# Shaping a minibinder for a Paenibacillus VOC domain protein

The target is a VOC domain-containing protein from Paenibacillus, or possibly one domain of it.

Target sequence: MRVHHFSLEVQDLEQSVAFYERLLGFVPESRLLLDGERIAFLKLGAARLELVQPAALASASSQSEASASAAPTTGARLLQTHMAFEVDDLRAAIDPLLHAGCVLVEGPSLLANGWSNVFLDGLNGERLEFVELKKFDK

Starting design: MTLDEEIQELMDQIYREAHEKYGSAGKSFARQVIHNLQMEYGKSGTPESKRELIEQLEEVLRRVRQ

Predicted complex (target, then binder):
Amino acid sequence: MRVHHFSLEVQDLEQSVAFYERLLGFVPESRLLLDGERIAFLKLGAARLELVQPAALASASSQSEASASAAPTTGARLLQTHMAFEVDDLRAAIDPLLHAGCVLVEGPSLLANGWSNVFLDGLNGERLEFVELKKFDK
Amino acid sequence: MTLDEEIQELMDQIYREAHEKYGSAGKSFARQVIHNLQMEYGKSGTPESKRELIEQLEEVLRRVRQ
Repeated sequence: MRVHHFSLEVQDLEQSVAFYERLLGFVPESRLLLDGERIAFLKLGAARLELVQPAALASASSQSEASASAAPTTGARLLQTHMAFEVDDLRAAIDPLLHAGCVLVEGPSLLANGWSNVFLDGLNGERLEFVELKKFDK
Repeated sequence: MTLDEEIQELMDQIYREAHEKYGSAGKSFARQVIHNLQMEYGKSGTPESKRELIEQLEEVLRRVRQ
């Protein structure tokens, strides 16, 4: 098992890129614009950092009535952070975590290039991603 | 349409369709794959490298649609 990348949602992409580059020594590698989301990839040694600025309007399309309207504190668009781990065997990696009390959030999903991934919440609510990469040794 | 416009349209399609089919896992996959392809094929900025990038993005889109 090894770390594949860190992902962080940010409110101001260029401010965050400048922060990680100037103060933490990350090297910017690429920028993408994908369906209105702005993404930057940065590197420090073996570490890959992905910064994601959500679209300014994630189309606040309809919220169905929420039966329990305990309003989130202060308008609640919390920016998300997660670690992603590369694993050799997805099931073998996550089964012990599930038995320890981690919560399956999404997946496993078999993706277009033979990658599989899954999202768990850790014991403290931290979002974790596990990625099994297709391995061809020939 | 320019090569750059075609590249951007393919990336947007991959992102939307991966998200629709696989949720947050699809978006994470798409960002990583597109970044890797940009690093491998997009550095030189020549029309030839852009056509190669287009071919790779088209293959990703086909696989997402399967």

The starting design is a three-helix binder of 66 residues. Helix 1 runs along target residues L33 to E37, at the edge of a sheet. Helix 2 lies across the strands, meeting hydrophobic target side chains such as I39 and F41 and the charged R48 and E50.

All structures and binding effects here are computed estimates, which only experiments could confirm. Each design is made from, and compared with, the best design so far.

## Design 1

The substitution Y15N loosens the binder's predicted grip. In helix 1, tyrosine packs against target L34 and E37 and hydrogen-bonds to E37. With asparagine, no reliable placement emerges, probably because the short amide lacks the ring's reach and packing surface.

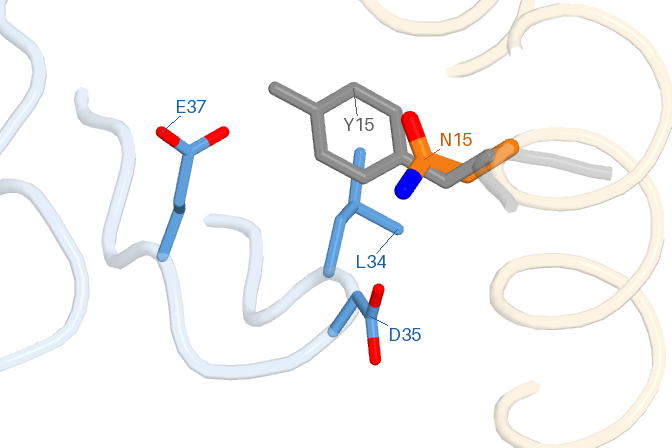
Y15N beside target L34, D35 and E37, with the old side chain gray, the new one orange and target residues blue. Throughout, dashed lines are the polar contacts of just the one model drawn; the description keeps to bonds found in a majority of the models.

## Design 2

With A25L, K27M and R63I, modelled binding drops sharply. Binder K27, in helix 2, forms a salt bridge with target E37 that neutral methionine cannot keep. Binder A25 and R63 have no steady contacts to lose. The variant's position is uncertain, and no single substitution can be blamed.

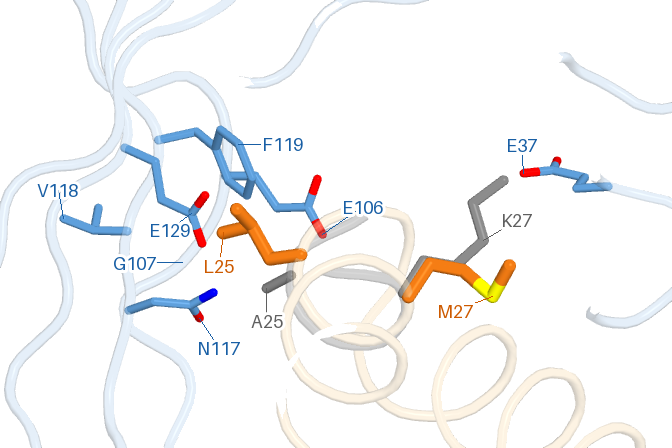
A25L and K27M, overlaid on the earlier pose, near target E37, E106 and F119.

## Design 3

The Q8L, A25S, R31I variant has a much lower predicted affinity and no dependable pose. Binder R31, in helix 2, packs against target I39, E50 and V52 and forms a salt bridge with E50, while binder Q8 hydrogen-bonds to the backbone of target L33. Hydrophobic replacements can supply neither polar link.

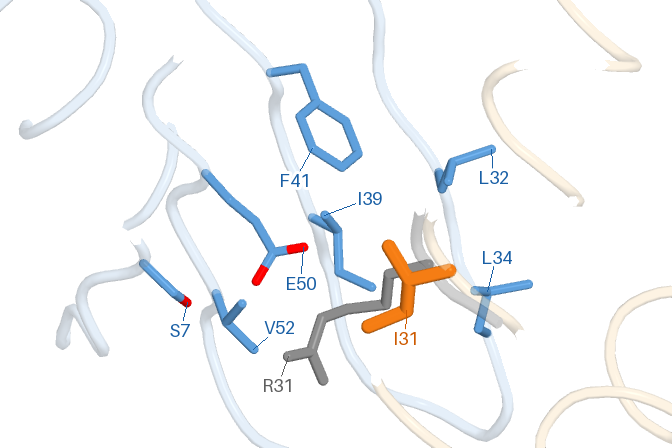
R31I among target I39, E50 and V52.

## Design 4

When Y15N is combined with I34T and M39L, predicted binding suffers badly. Binder I34 rests on target L32 and L34, and binder M39 on target E29. The variant finds no clear placement. Y15N is already unfavorable alone, and polar threonine plausibly adds to the damage by weakening a hydrophobic contact.

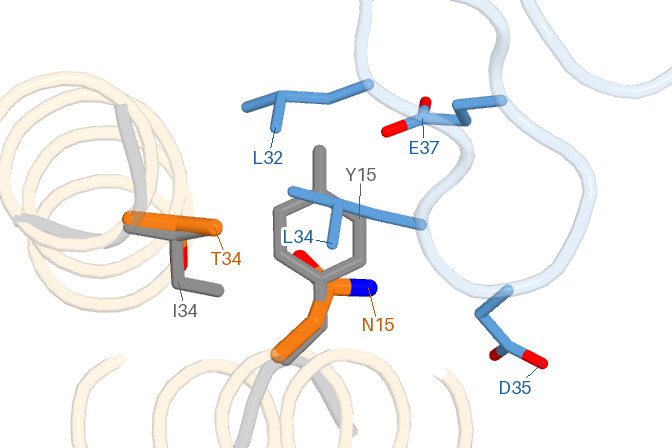
Y15N and I34T near target L32, L34 and E37.

## Design 5

G23L, K27F and Q38R yield a severely impaired binder in the prediction, with no settled pose. Phenylalanine cannot keep the salt bridge from binder K27 to target E37, and arginine brings charge to where binder Q38 meets target L32. Replacing the binder's loop residue G23 could also strain the turn between helices.

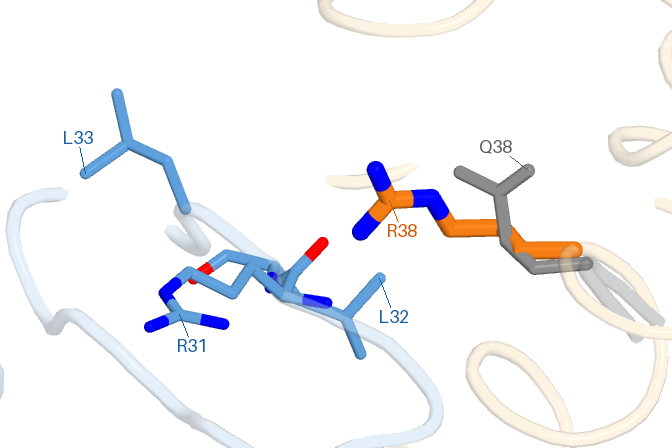
Q38R, overlaid on the earlier pose, beside target R31, L32 and L33.

## Design 6

R31V alone weakens the modelled hold on the target and leaves the pose uncertain. Valine is hydrophobic, like target I39 and V52, but it is short and cannot pair with target E50. Arginine likely suits this site by offering both a long stem for packing and a charged tip.

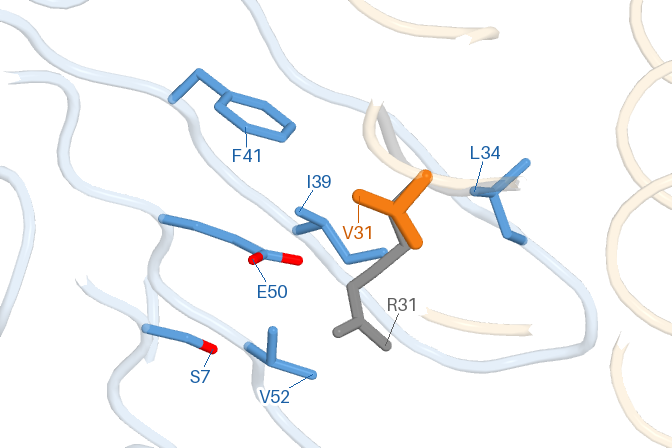
R31V facing target I39, E50 and V52.

## Design 7

With R31E, computed binding falls steeply, and no credible pose is found. A negative charge replaces the partner of target E50. Repulsion would explain why glutamate fares even worse than valine, which merely removes the attraction.

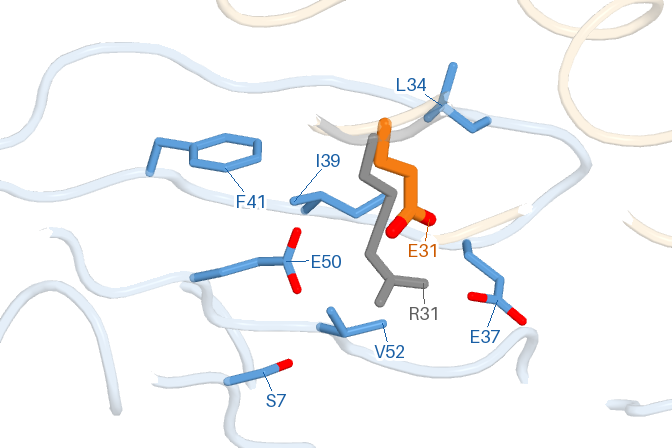
R31E, overlaid on the earlier pose, near target E37, I39 and E50.

## Design 8

The F29E variant's predicted affinity is higher, and it becomes the best design so far. Neither phenylalanine nor glutamate at this helix 2 position touches the target steadily, and binder R16 loses its packing against target D35. The contacts do not explain the gain, though the bulky ring may be an awkward fit here.

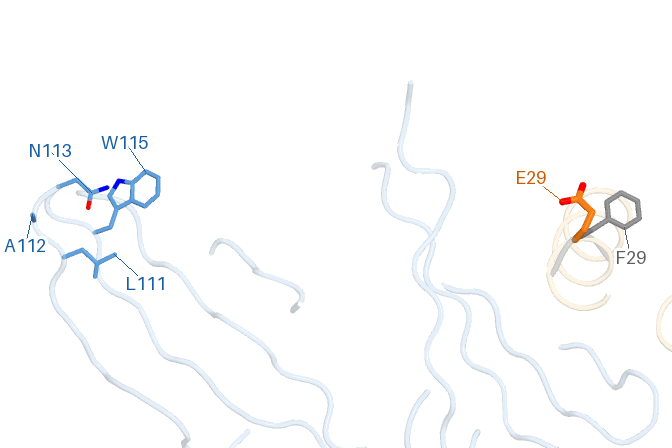
F29E near target L111, A112, N113 and W115.

## Design 9

Under M11S, R31Q and N36W, expected binding deteriorates greatly, and the placement becomes unreliable. Serine shortens the side chain that packs on target L34, and glutamine removes the charge facing target E50. Tryptophan puts a large ring where binder N36 hydrogen-bonds to target R48. Any of these could contribute.

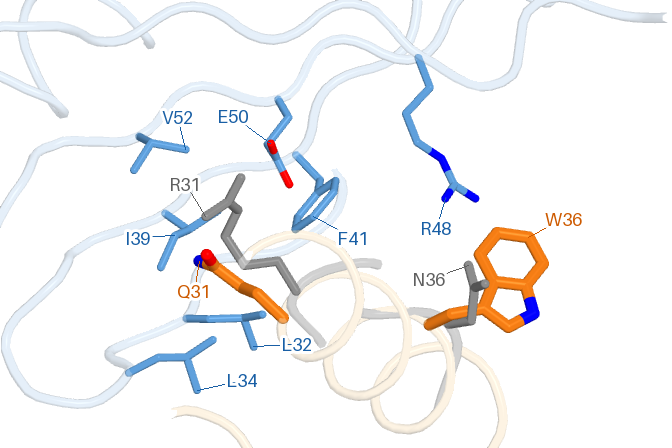
R31Q and N36W, overlaid on the earlier pose, near target I39, R48 and E50.

## Design 10

Q32W, I34Y and Q38F, all in helix 2, give a far poorer predicted binder. Binder W32 packs broadly and keeps glutamine's hydrogen bond to target E50, but loses the one to R48. Binder Y34 keeps target L32 but loses L34, and binder F38 rests on target S30 instead of L32.

Elsewhere, binder R31 gains a salt bridge with target E37 and binder H35 a hydrogen bond to target E29, while binder D12 and R16 lose their polar links to target D35. The large rings seem to add contacts at the expense of the original fit.

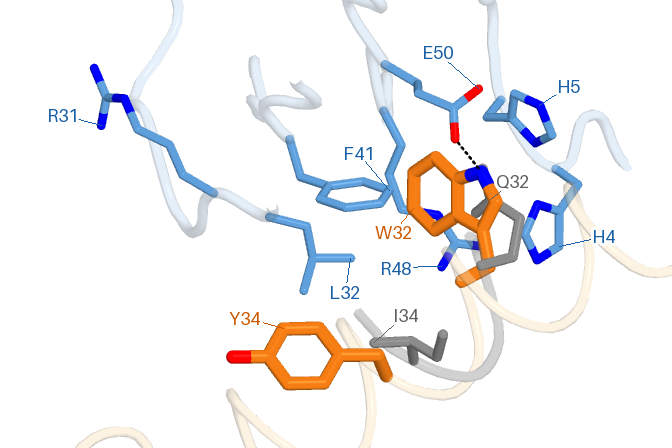
Q32W and I34Y near target H5, L32, F41, R48 and E50.

## Design 11

Altering the binder by D12W, R31V and H35V greatly loosens its predicted grip and leaves no trustworthy pose. R31V is already unfavorable alone on the starting design. The other substitutions remove binder D12, which hydrogen-bonds to the backbone of target D35, and binder H35, which bonds to target S30 and packs on F41.

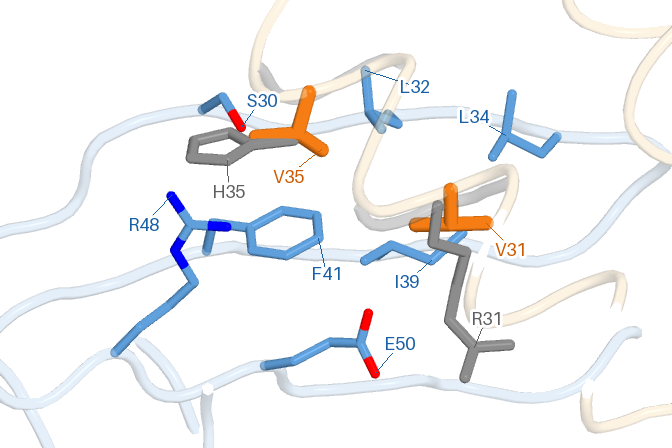
R31V and H35V, overlaid on the earlier pose, near target S30, F41 and E50.

## Design 12

With Q8D, K27N and Q32I, modelled binding declines sharply, and the placement is unresolved. Isoleucine cannot reproduce the hydrogen bonds from binder Q32 to target R48 and E50. Asparagine lacks the charge to pair with target E37, and aspartate is a poor donor for the backbone of target L33. These losses may compound.

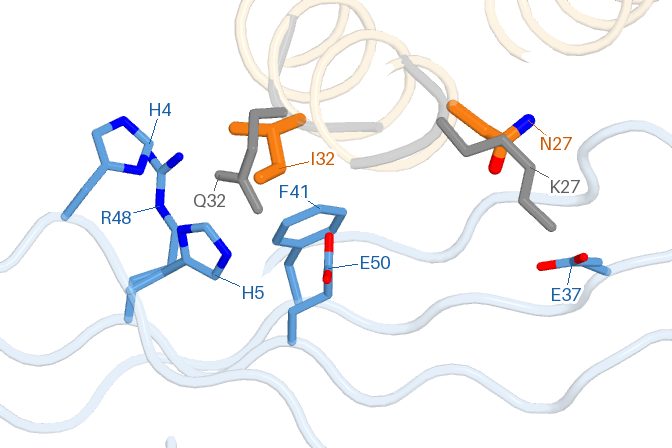
Q32I and K27N, overlaid on the earlier pose, near target E37, R48 and E50.

## Design 13

For Q8L, D12K and Y15M, the computed affinity is far lower, with no convincing pose. All three original residues hydrogen-bond from helix 1 to the target stretch from L33 to E37. Leucine and methionine offer packing but little prospect of such bonds, which may leave this edge poorly anchored.

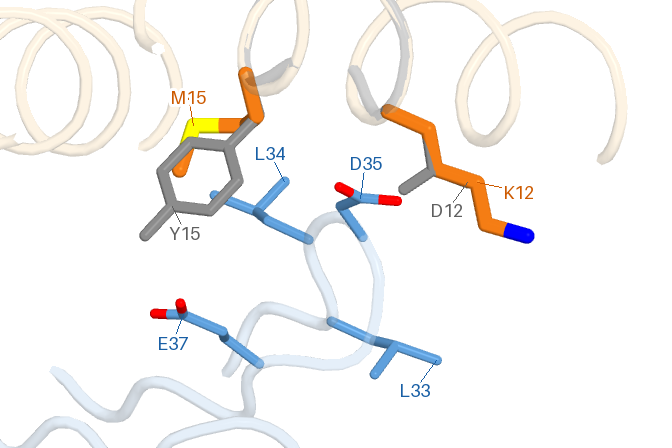
Y15M and D12K, overlaid on the earlier pose, near target L34, D35 and E37.

## Design 14

D12N leaves predicted binding about the same, and it is not carried forward from here. Asparagine keeps aspartate's hydrogen bond to the backbone of target D35. A small polar group appears sufficient, with or without the charge.

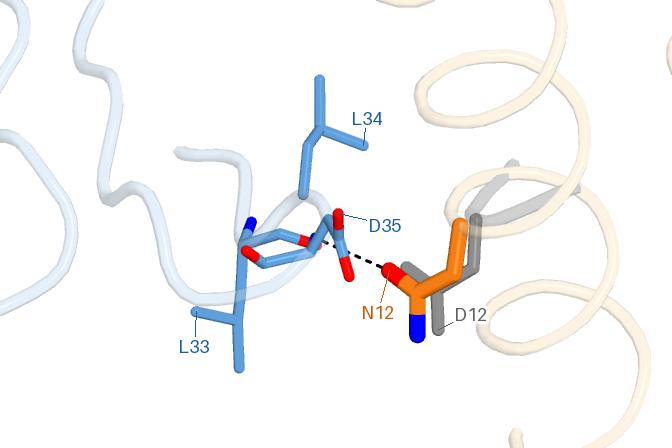
D12N beside target L33, L34 and D35.

## Design 15

Q8L, Y15F and I34L produce a much weaker predicted binder with no well-defined pose. Phenylalanine keeps the ring but lacks the hydroxyl for bonding to target E37. Leucine at binder position 8 cannot bond to target L33, and at 34 it reshapes the contact with target L32 and L34. Even modest changes may add up.

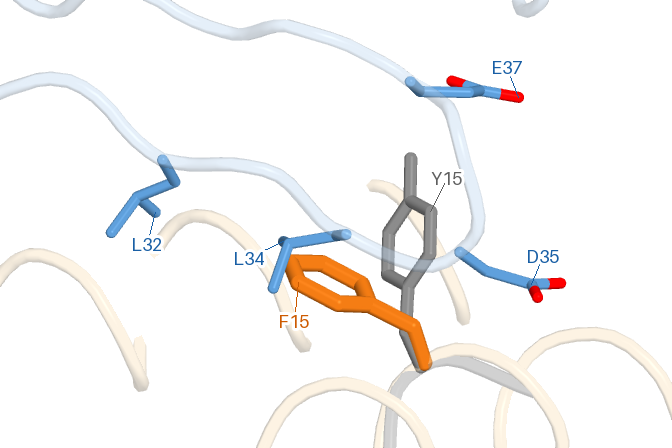
Y15F, overlaid on the earlier pose, near target L34 and E37.

## Design 16

D12N, S24E and E29L together tighten the predicted grip greatly, making this the best design so far. The pose shifts, and binder L29 packs against target S109, L111, W115, S116 and N117, where glutamate had no steady contact. Binder E24 gains a backbone hydrogen bond to target E106, and binder N12 keeps the link to target D35.

Binder Y22 now packs on target S109 and bonds to the backbone of L110, and binder R16 packs on target D35 again. Leucine plausibly suits the hydrophobic L111 and W115. D12N is neutral alone, but the effects of S24E and E29L cannot be separated.

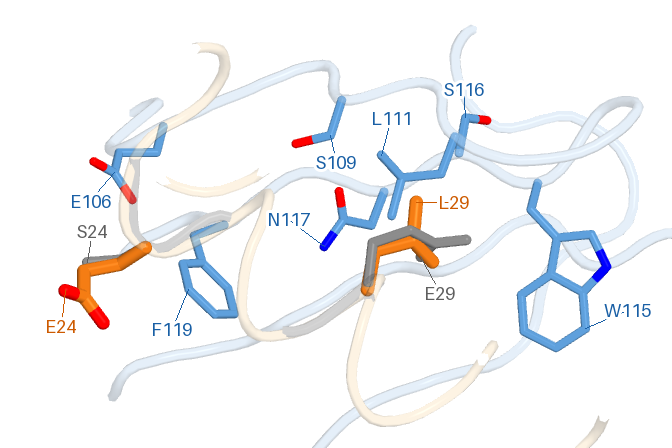
E29L and S24E near target E106, L111 and W115, with the old binder overlaid on the new pose.

## Design 17

With L29Y, V33L and L37A, modelled binding drops heavily. Binder L29 packs into the target's L111 and W115 patch, binder V33 on W115, and binder L37 on target F136. None of their replacements holds a steady contact. The pose shifts, and binder Y22 loses target S109 and L110. Like the original phenylalanine, tyrosine may fit poorly at 29, although it is not tested alone.

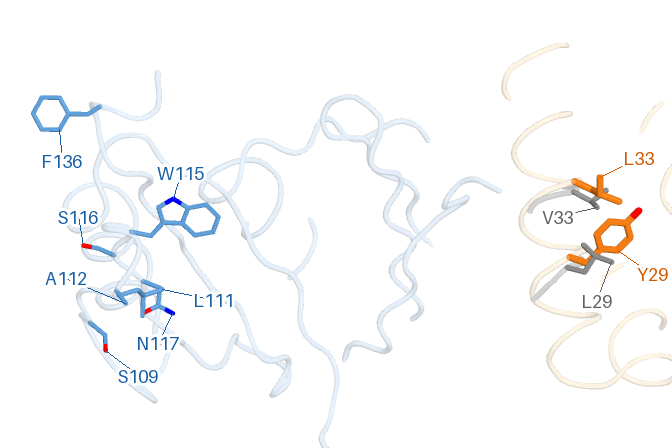
L29Y and V33L near target L111, W115 and F136.

## Design 18

The Y15P, R31K, Q38S variant has a much lower expected affinity and cannot be placed reliably. Proline removes the ring that meets target L34 and E37 and probably disrupts helix 1. Lysine keeps the charge facing target E50, and binder Q38 only grazes the target. Whether lysine could stand in for arginine remains open.

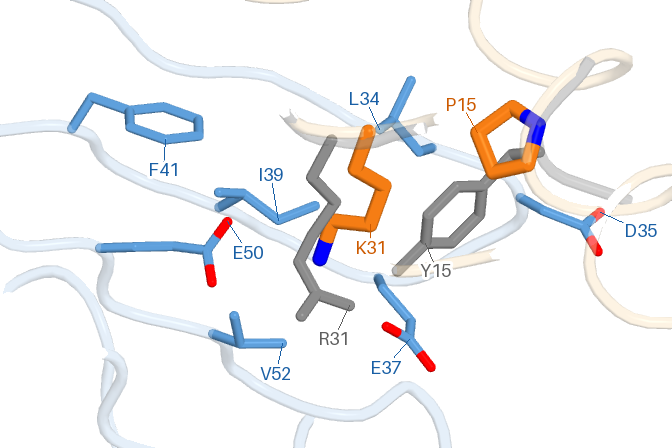
R31K and Y15P, overlaid on the earlier pose, near target L34, E37 and E50.

## Design 19

Under Y15K, G23H and H35L, predicted binding suffers severely, and the pose is in doubt. Lysine might pair with target E37 but lacks tyrosine's flat packing surface. Leucine cannot keep the hydrogen bond from binder H35 to target S30. Binder G23 only brushes target E106, though its flexibility may matter.

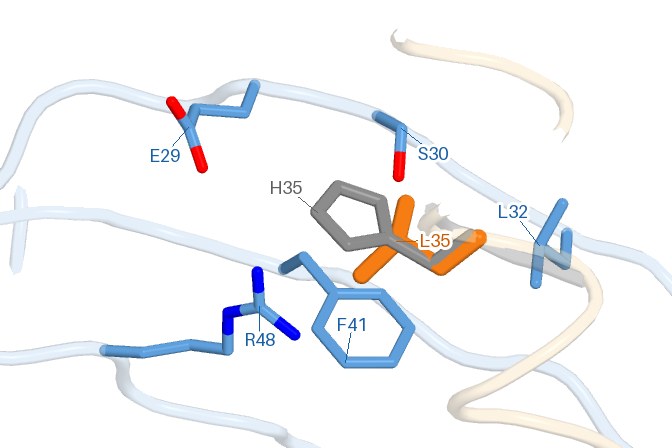
H35L, overlaid on the earlier pose, near target S30 and F41.

## What this target wants from a binder

The overall best is design 16, which carries D12N, S24E and F29L relative to the start. It is predicted to bind far better, with a confidently modelled interface.

Final design: MTLDEEIQELMNQIYREAHEKYGEAGKSLARQVIHNLQMEYGKSGTPESKRELIEQLEEVLRRVRQ

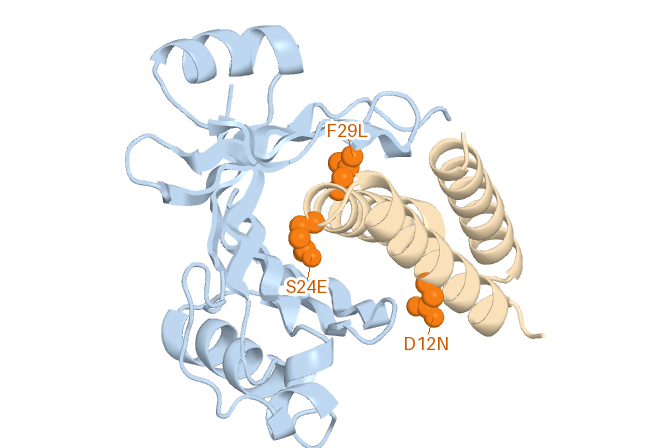
The final complex, with the target pale blue, the binder pale orange and the side chains changed from the start as orange spheres.

The predictions favor keeping binder R31, long and positive, against target I39, E50 and V52, and binder Y15, a ring with a hydroxyl, against target L34 and E37. Single substitutions support both, and also show that position 12 accepts aspartate or asparagine.

Combined substitutions suggest, less firmly, that the binder should keep K27 opposite target E37, the hydrogen-bonding Q8, Q32, H35 and N36, and the hydrophobic M11 and I34 against target L34. The best predicted design also covers target L111, W115 and F136 with moderately sized aliphatic side chains at binder 29, 33 and 37. Binder Y22 and the backbone of residues 24 to 26 add hydrogen bonds alongside.

The predictions argue against a short or acidic residue at binder 31, trading polar anchors for hydrophobic side chains, and crowding helix 2 with aromatic rings.